Target, flagellin from Hyphomicrobiales: MGDIVINSAVRSNLQTLQGTAKLMAQTQNRLATGLKVSSALDNPQSYFTAAGLNSRASDLSAIQDSMSLGVKTLNAADEGIKAIQKLVNQAKSVANQALQASATATTLDKTVEAAAIAGTATARSITIQIGTASAVTVTFDTATYATAASSAAAIEAELAGLTSASGTLSGLTVTRDGDSLSFEVASGEDLVIAGDAAATGAAGFGIATSGTQGTNGETLTSARASYASDYNDLRTQIDQLASDASFNGINLLNGDSLTVKFNEDGTSKLDITGVTYDSAGLGITETTFSDIDADIALLDSATSTLREQASTFGANLSVVQNRQDFTKNLIGVLEGGAGDLTLADTNEEAANLLALQTRQSLAQTSLSLANQAEQSVLSLIR

Starting minibinder, 63 residues: SRKAELAAQIMEAVRQAFEALKEEDKVIPFVPTPEGRKEYNRIEERVQSLSDKALLLLAEFKS

Structure prediction before any mutation:
Amino acid sequence: MGDIVINSAVRSNLQTLQGTAKLMAQTQNRLATGLKVSSALDNPQSYFTAAGLNSRASDLSAIQDSMSLGVKTLNAADEGIKAIQKLVNQAKSVANQALQASATATTLDKTVEAAAIAGTATARSITIQIGTASAVTVTFDTATYATAASSAAAIEAELAGLTSASGTLSGLTVTRDGDSLSFEVASGEDLVIAGDAAATGAAGFGIATSGTQGTNGETLTSARASYASDYNDLRTQIDQLASDASFNGINLLNGDSLTVKFNEDGTSKLDITGVTYDSAGLGITETTFSDIDADIALLDSATSTLREQASTFGANLSVVQNRQDFTKNLIGVLEGGAGDLTLADTNEEAANLLALQTRQSLAQTSLSLANQAEQSVLSLIR
Amino acid sequence: SRKAELAAQIMEAVRQAFEALKEEDKVIPFVPTPEGRKEYNRIEERVQSLSDKALLLLAEFKS
Repeated sequence: MGDIVINSAVRSNLQTLQGTAKLMAQTQNRLATGLKVSSALDNPQSYFTAAGLNSRASDLSAIQDSMSLGVKTLNAADEGIKAIQKLVNQAKSVANQALQASATATTLDKTVEAAAIAGTATARSITIQIGTASAVTVTFDTATYATAASSAAAIEAELAGLTSASGTLSGLTVTRDGDSLSFEVASGEDLVIAGDAAATGAAGFGIATSGTQGTNGETLTSARASYASDYNDLRTQIDQLASDASFNGINLLNGDSLTVKFNEDGTSKLDITGVTYDSAGLGITETTFSDIDADIALLDSATSTLREQASTFGANLSVVQNRQDFTKNLIGVLEGGAGDLTLADTNEEAANLLALQTRQSLAQTSLSLANQAEQSVLSLIR
Repeated sequence: SRKAELAAQIMEAVRQAFEALKEEDKVIPFVPTPEGRKEYNRIEERVQSLSDKALLLLAEFKS
């Protein structure tokens, strides 16, 4: 009935009243006893006396101020969730743009030398390092290779397993053209080839030298760096929105909870559980976009979490608004009837008719004195 | 008398609305679930109908 339209007419009218919040907090501390509202079942005649009617209307007005605070606090949280949802969508757009970023591959071409002198008792080895990963040691046999072409073929063969998709050098592609080897790292990370087959001793292949060799000023990570900065800035904006979703010192998105009382003794109430939905609470981690698919998965999970919470807050808002509507209607009956319902013959005859109708329509409630508030309602629940 | 009869009907409608509210209070904790929301909406329709009835009867009582 009301849950589909929660976001429409009622919310637009309540968004901006900060001065009212202070007055409502004072009113909550002065609420009249909730027993006046709950006692209508037990003593209908006193409920409709002239003095009782005016007192009841005043008490109900105080309760309505408390419910208005709950509505405003829920609206602040709902607007915060909507704003965070927009930022999550923007972060996802940034992540998708970063997926399309590209970098220039790192290349290194080497002309291989014949390893015409046998290695020592320790086999030839080189190290290959891609970016900041641990260097991989590649060990070659001690054989002699009389021509540059045979040396190049031997190097290509030794690296073939390591450069496979599951190998320790899977980011490296090695291509041989006769005496030449071409090393390519598609990610654009730097490539360093060093070791004793490099340039040391009489047994070297001539492919490794001191210092950095295949260098590139643009890696895939650096091409994505501006997008990663924008993404992390959006995370900061999410944190600010979550912290700003307060009303009257209560922030349902920053771990606060709220109890809205519908009567003075608190037996009729709604407990609204808060959440902590900054970027950390939503599971949206800071990133360099090294694994963008993982970052997008976190954003999808955050979207689902936000949608579920918006539904829960919307359900809570509907409950409070329905109680406000009932209270407003009851105030209208009490204020509209205070003078007219108090005529002695009318009030006395109406009370007699109500007593007969109450006895007839109430199976249980009539007033088990020990269990007034519990009796008929609890039996329906259990 | 007509006025006394209307006043009794107003009092009865208010009494029945409070009974429905007591029933509603029992399901409020379950409103976040689809099943709880459906039961809440069923009871809330009755609460709204009874409060509207009291207002209509009051309008007739005062005319």

The site ran along a flagellin helix from about Ser311 to Leu341, with Val319, Phe326 and Leu330 offering hydrophobic surface among the polar Asn322, Arg323 and Asn329. Target Leu41, Phe48 and Ser268 lay alongside. The binder met this surface with two helices and their connecting loop. All structures and binding effects described here were computed, not measured. Each variant was made from, and compared with, the best design so far, called the parent sequence.

The first variant changed leucine 21 to methionine in binder helix 1, where the leucine had rested against target Arg323 and Phe326. Its predicted affinity was lower than that of the parent sequence. No reliable bound structure emerged, but a flexible methionine may have fitted this spot less snugly than a branched leucine.

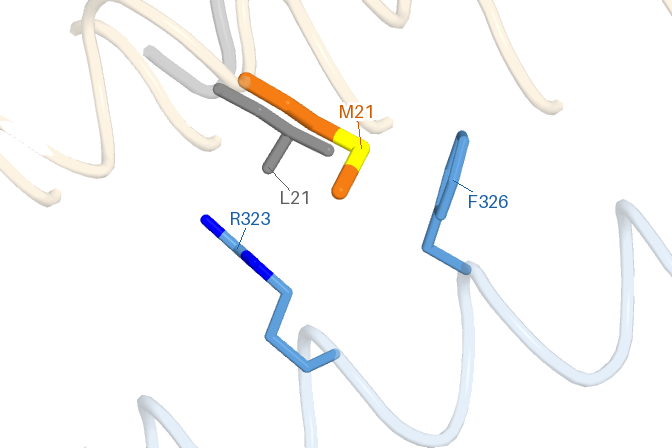
Leucine 21 to methionine, with the old side chain in gray, the new one in orange and target Arg323 and Phe326 in blue. In every panel, a dashed line is a polar contact in that particular model; the discussion ignores those that don't recur across predictions.

Next came glutamate 23 to methionine, at a helix 1 position with no steady hold on the target. With this swap applied, binding was predicted to go down. The variant could not be placed with confidence, and the contacts did not explain the loss.

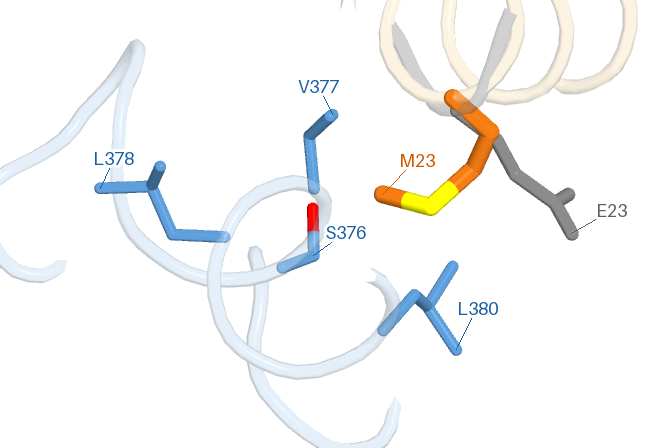
Glutamate 23 to methionine, overlaid on the earlier pose, with target Ser376, Val377, Leu378 and Leu380.

In helix 2, glutamate 45 to tryptophan replaced another residue without a lasting target contact. Following the swap, flagellin was expected to be bound less well than by the parent sequence. The binding geometry was uncertain, and no lost contact of Glu45 could account for the result.

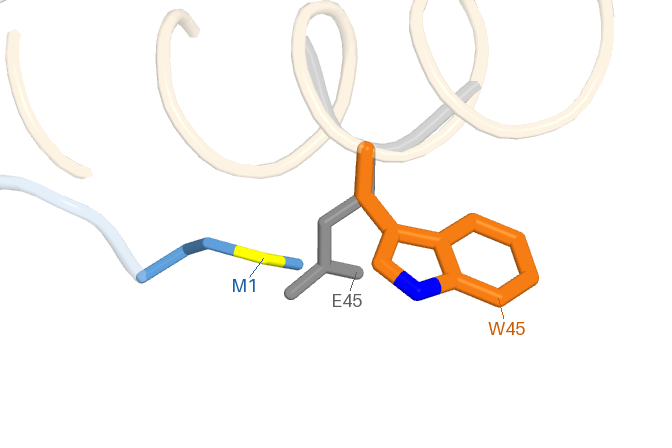
Glutamate 45 to tryptophan, overlaid on the earlier pose, with target Met1.

One variant combined glutamate 19 to glutamine in helix 1 with lysine 62 to glutamate in helix 2. Glu19 had touched target Leu41, while Lys62 had lain against target Gly336 and hydrogen-bonded to its backbone. Computed affinity was lower, and no dependable pose was found. Glutamate cannot donate a hydrogen bond as lysine does, which may have mattered, but neither swap was tested alone.

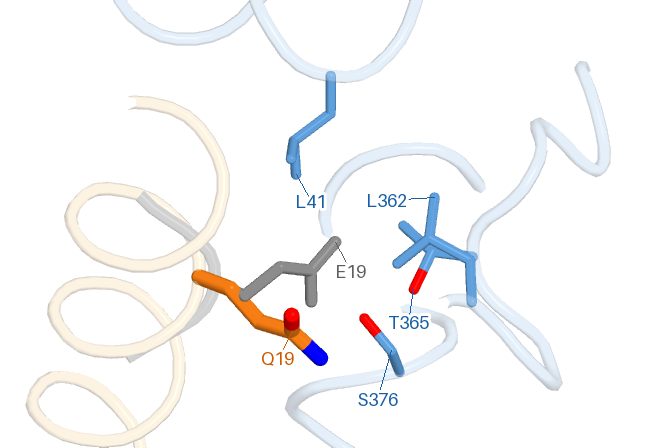
Glutamate 19 to glutamine, overlaid on the earlier pose, with target Leu41, Leu362, Thr365 and Ser376.

Glutamate 24 to aspartate shortened a helix 1 side chain that had formed a salt bridge with target Arg323. When it was applied, predicted binding went down sharply. The new contacts could not be assigned reliably. Since the charge was unchanged, the bridge probably depended on glutamate's extra reach, although aspartate also suits helices less well.

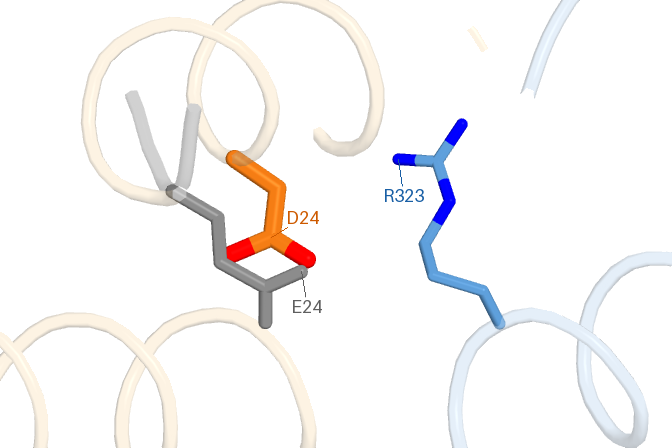
Glutamate 24 to aspartate, shown with target Arg323.

Valine 14 to leucine enlarged a helix 1 residue that had sat against target Phe48 and Leu330. After this swap, the target was predicted to be bound better, and the variant became the parent sequence. The binder shifted, leaving Leu14 on Leu330 but off Phe48, and binder Glu12 parted from target Leu354. Leucine's longer reach and greater preference for helices may have helped, though the contacts alone showed no clear gain.

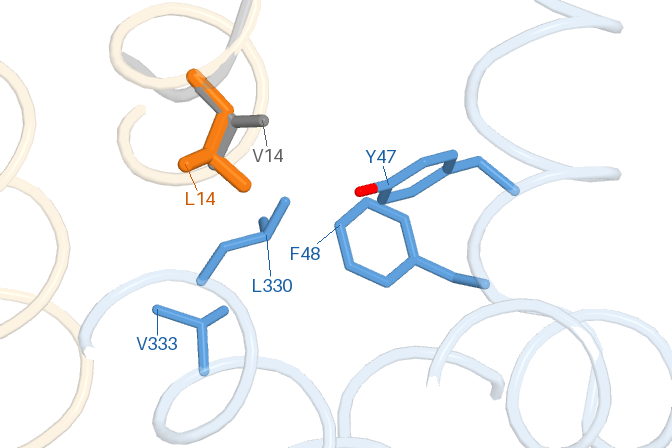
Valine 14 to leucine, among target Tyr47, Phe48, Leu330 and Val333.

Methionine 11 to leucine in helix 1 was then paired with proline 32 to asparagine in the loop. Met11 had leaned on target Phe48, and Pro32 had only grazed target Thr312. Modelled affinity was higher, and both swaps joined Leu14 in the parent sequence. In a shifted pose, Leu11 met target Leu53 and Leu354, while Asn32 brushed target Thr312, Ala315 and Asn316. Closer hydrophobic packing or a more pliable loop could have contributed, and the two could not be separated.

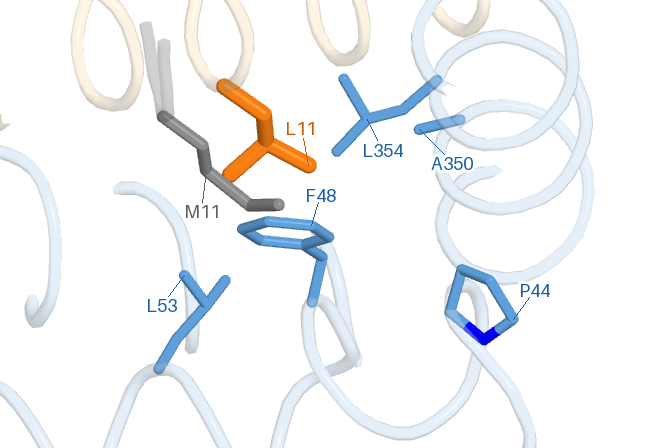
Methionine 11 to leucine, with target Pro44, Phe48, Leu53, Ala350 and Leu354.

Glutamate 12 to alanine trimmed a helix 1 residue that by then had no stable target partner. With it applied, binding was expected to stay about flat, so Glu12 was kept. Ala12 found no partner either, the pose moved, and binder Lys62 left target Asp340. The side chain at position 12 apparently contributed little.

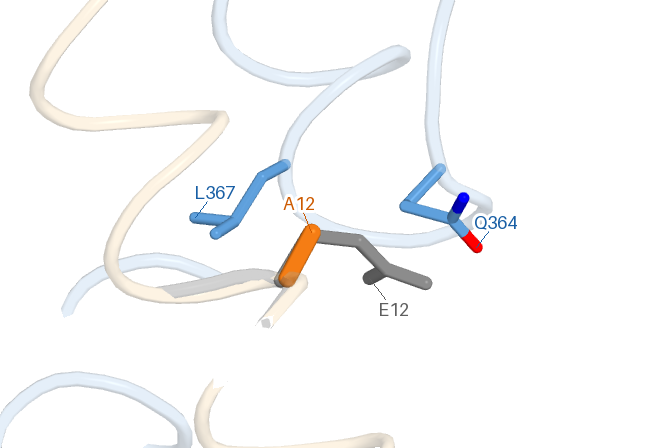
Glutamate 12 to alanine, with the old binder overlaid on the new pose and target Gln364 and Leu367 drawn.

Near the end of helix 2, leucine 58 to threonine replaced a residue lying against target Val333. Following the swap, flagellin was predicted to be bound better, and Thr58 was carried forward. It touched target Gly336 as well as Val333. Elsewhere, binder Leu11 and Leu14 gained target Phe48, and binder Phe18 gained target Ala40, while binder Ala17, Leu55 and Lys62 lost target Phe326, Val333 and Asp340, respectively. A smaller residue may have suited the flat surface around the glycine and let helix 1 settle against Phe48.

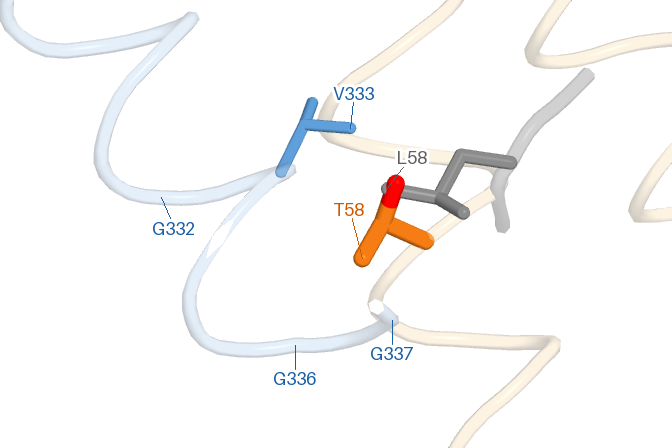
Leucine 58 to threonine, facing target Gly332, Val333, Gly336 and Gly337.

Valine 31 to tyrosine altered a loop residue that had covered target Ala315 and Val319. This variant's predicted affinity was lower than that of the parent sequence. Tyr31 kept only Ala315, the binder moved, and helix 1 lost its recently gained contacts with target Phe48 and Ala40. The ring was probably too bulky for the place valine had filled.

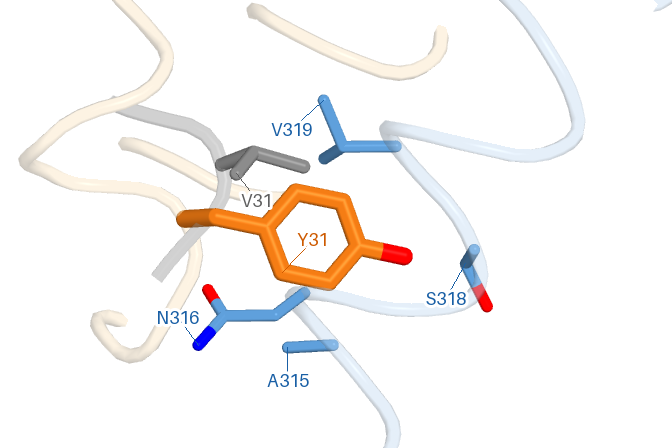
Valine 31 to tyrosine, with target Ala315, Asn316, Ser318 and Val319.

Glutamate 44 to glutamine and leucine 55 to aspartate were made together in helix 2. Glu44 had contacted target Asn322, and Leu55 had lain over target Asn329 and Gly332. With both applied, computed binding fell steeply. Gln44 stayed on Asn322, and Asp55 hydrogen-bonded to Asn329 but left Gly332. The pose shifted, separating binder Phe18 and Lys22 from target Leu41. Putting a charge where leucine had packed seemed the likelier cost, though neither swap was isolated.

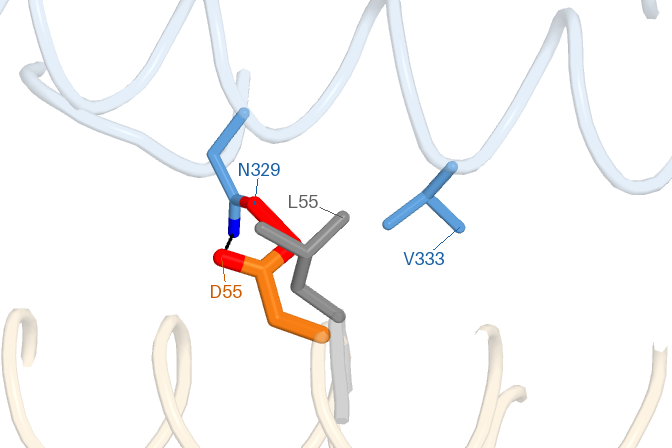
Leucine 55 to aspartate, with the old binder overlaid on the new pose and target Asn329 and Val333 drawn.

Aspartate 25 to threonine changed a helix 1 residue that had hydrogen-bonded to target Ser268 and formed a salt bridge with target Arg323. After the swap, the target was expected to be bound far worse than by the parent sequence. No trustworthy pose was obtained. Neutral threonine could not have kept the salt bridge, a plausible cause of the drop.

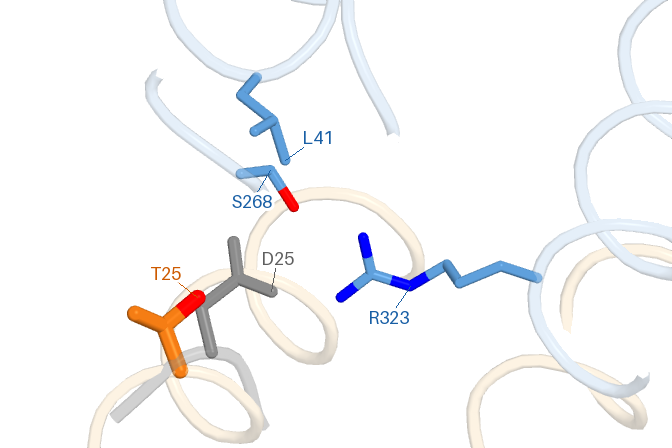
Aspartate 25 to threonine, overlaid on the earlier pose, with target Leu41, Ser268 and Arg323.

Arginine 37 to valine replaced a helix 2 residue that had hydrogen-bonded to target Ser311. Modelled affinity was similar, and the parent sequence stood. Val37 just skimmed target Ala315, and binder Asn32 came away from target Thr312. The bond to Ser311 appeared to be worth little, perhaps because water competed for it at the edge of the site.

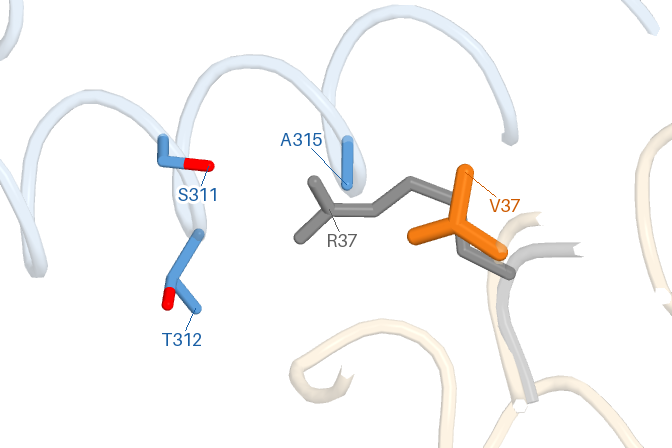
Arginine 37 to valine, near target Ser311, Thr312 and Ala315.

Leucine 55 to glutamine was combined with threonine 58 to tyrosine in helix 2. Leu55 had rested on target Asn329 and Gly332, and Thr58 on target Val333 and Gly336. When the pair was applied, binding was predicted to go down. Gln55 hydrogen-bonded to Asn329, while Tyr58 kept threonine's partners and added hydrogen bonds to target Asp340 and the backbone of Gly336 and Gly337. The binder also shifted: its Ala17 regained target Phe326, but its Leu14 lost target Phe48 and its Phe18 lost target Ala40 and Leu41. The new bonds seemingly did not repay the lost packing, though the cost could not be assigned to either swap.

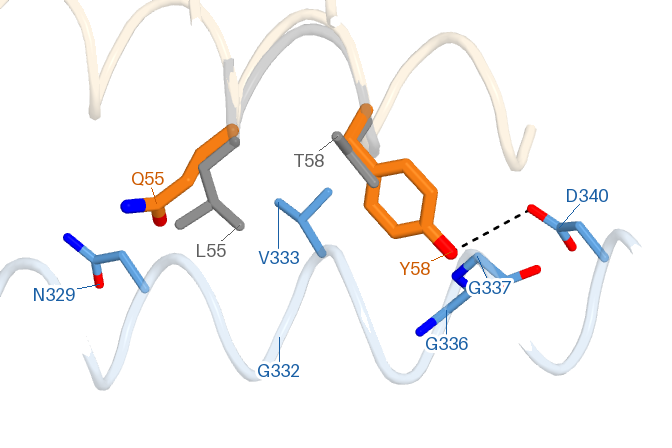
Threonine 58 to tyrosine and leucine 55 to glutamine, with the old binder overlaid on the new pose beside target Asn329, Val333, Gly336, Gly337 and Asp340.

Leucine 21 to phenylalanine in helix 1 came with arginine 37 to lysine in helix 2. Leu21 had pressed against target Arg323 and Phe326, and Arg37 had bonded to target Ser311. Following these swaps, flagellin was predicted to be bound far worse. Phe21 kept the same neighbours, and Lys37 made no steady contact. In the shifted pose, binder Ala17 gained target Phe326, but binder Lys22, Val47 and Gln48 lost target Leu41, Phe326 and Asn322, respectively. Because position 37 had tolerated valine and position 21 had not tolerated methionine, a poor fit of the ring was the likelier, though unproven, cause.

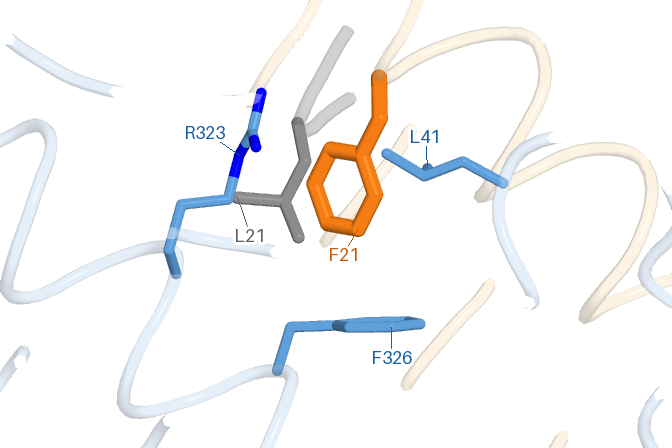
Leucine 21 to phenylalanine, with target Leu41, Arg323 and Phe326.

The best design carried Leu11, Leu14, Asn32 and Thr58, and was predicted to bind far better than the start: SRKAELAAQILEALRQAFEALKEEDKVIPFVNTPEGRKEYNRIEERVQSLSDKALLLTAEFKS

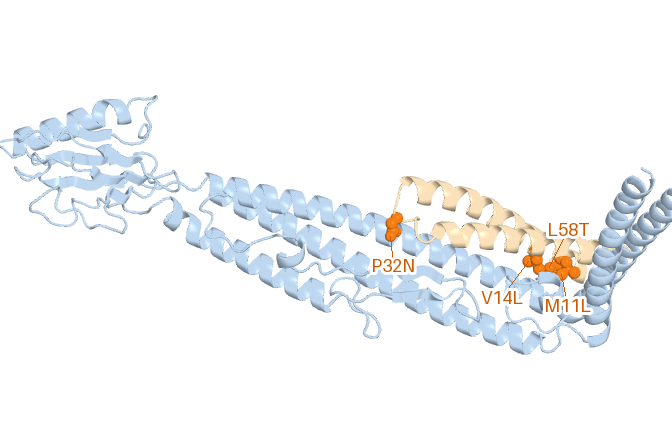
The whole final complex, with flagellin in pale blue, the binder in pale orange and the side chains that differ from the start as orange spheres.

Overall, the predictions favored a close-fitting hydrophobic face beside an acidic anchor. The anchor was binder Glu24 and Asp25 on target Arg323, where length seemed to matter at 24 and charge at 25. Leucine was preferred at binder position 21 against target Phe326, and at 14 near target Phe48. Leu11 was favored together with Asn32, and compact Val31 and Thr58 suited the two ends of the target helix. Binder Phe18, Tyr40 and Ser51 also lined the interface but were never varied, while positions 12 and 37 tolerated smaller side chains.

The predictions went against shortening Glu24, neutralizing Asp25, reshaping Leu21 or placing tyrosine at 31, and against large hydrophobic replacements for Glu23 and Glu45. On the weaker evidence of paired swaps, they also disfavored polar residues at 55, tyrosine at 58, and glutamine at 19 with glutamate at 62, so keeping the modelled packing intact appeared to count for more than adding hydrogen bonds.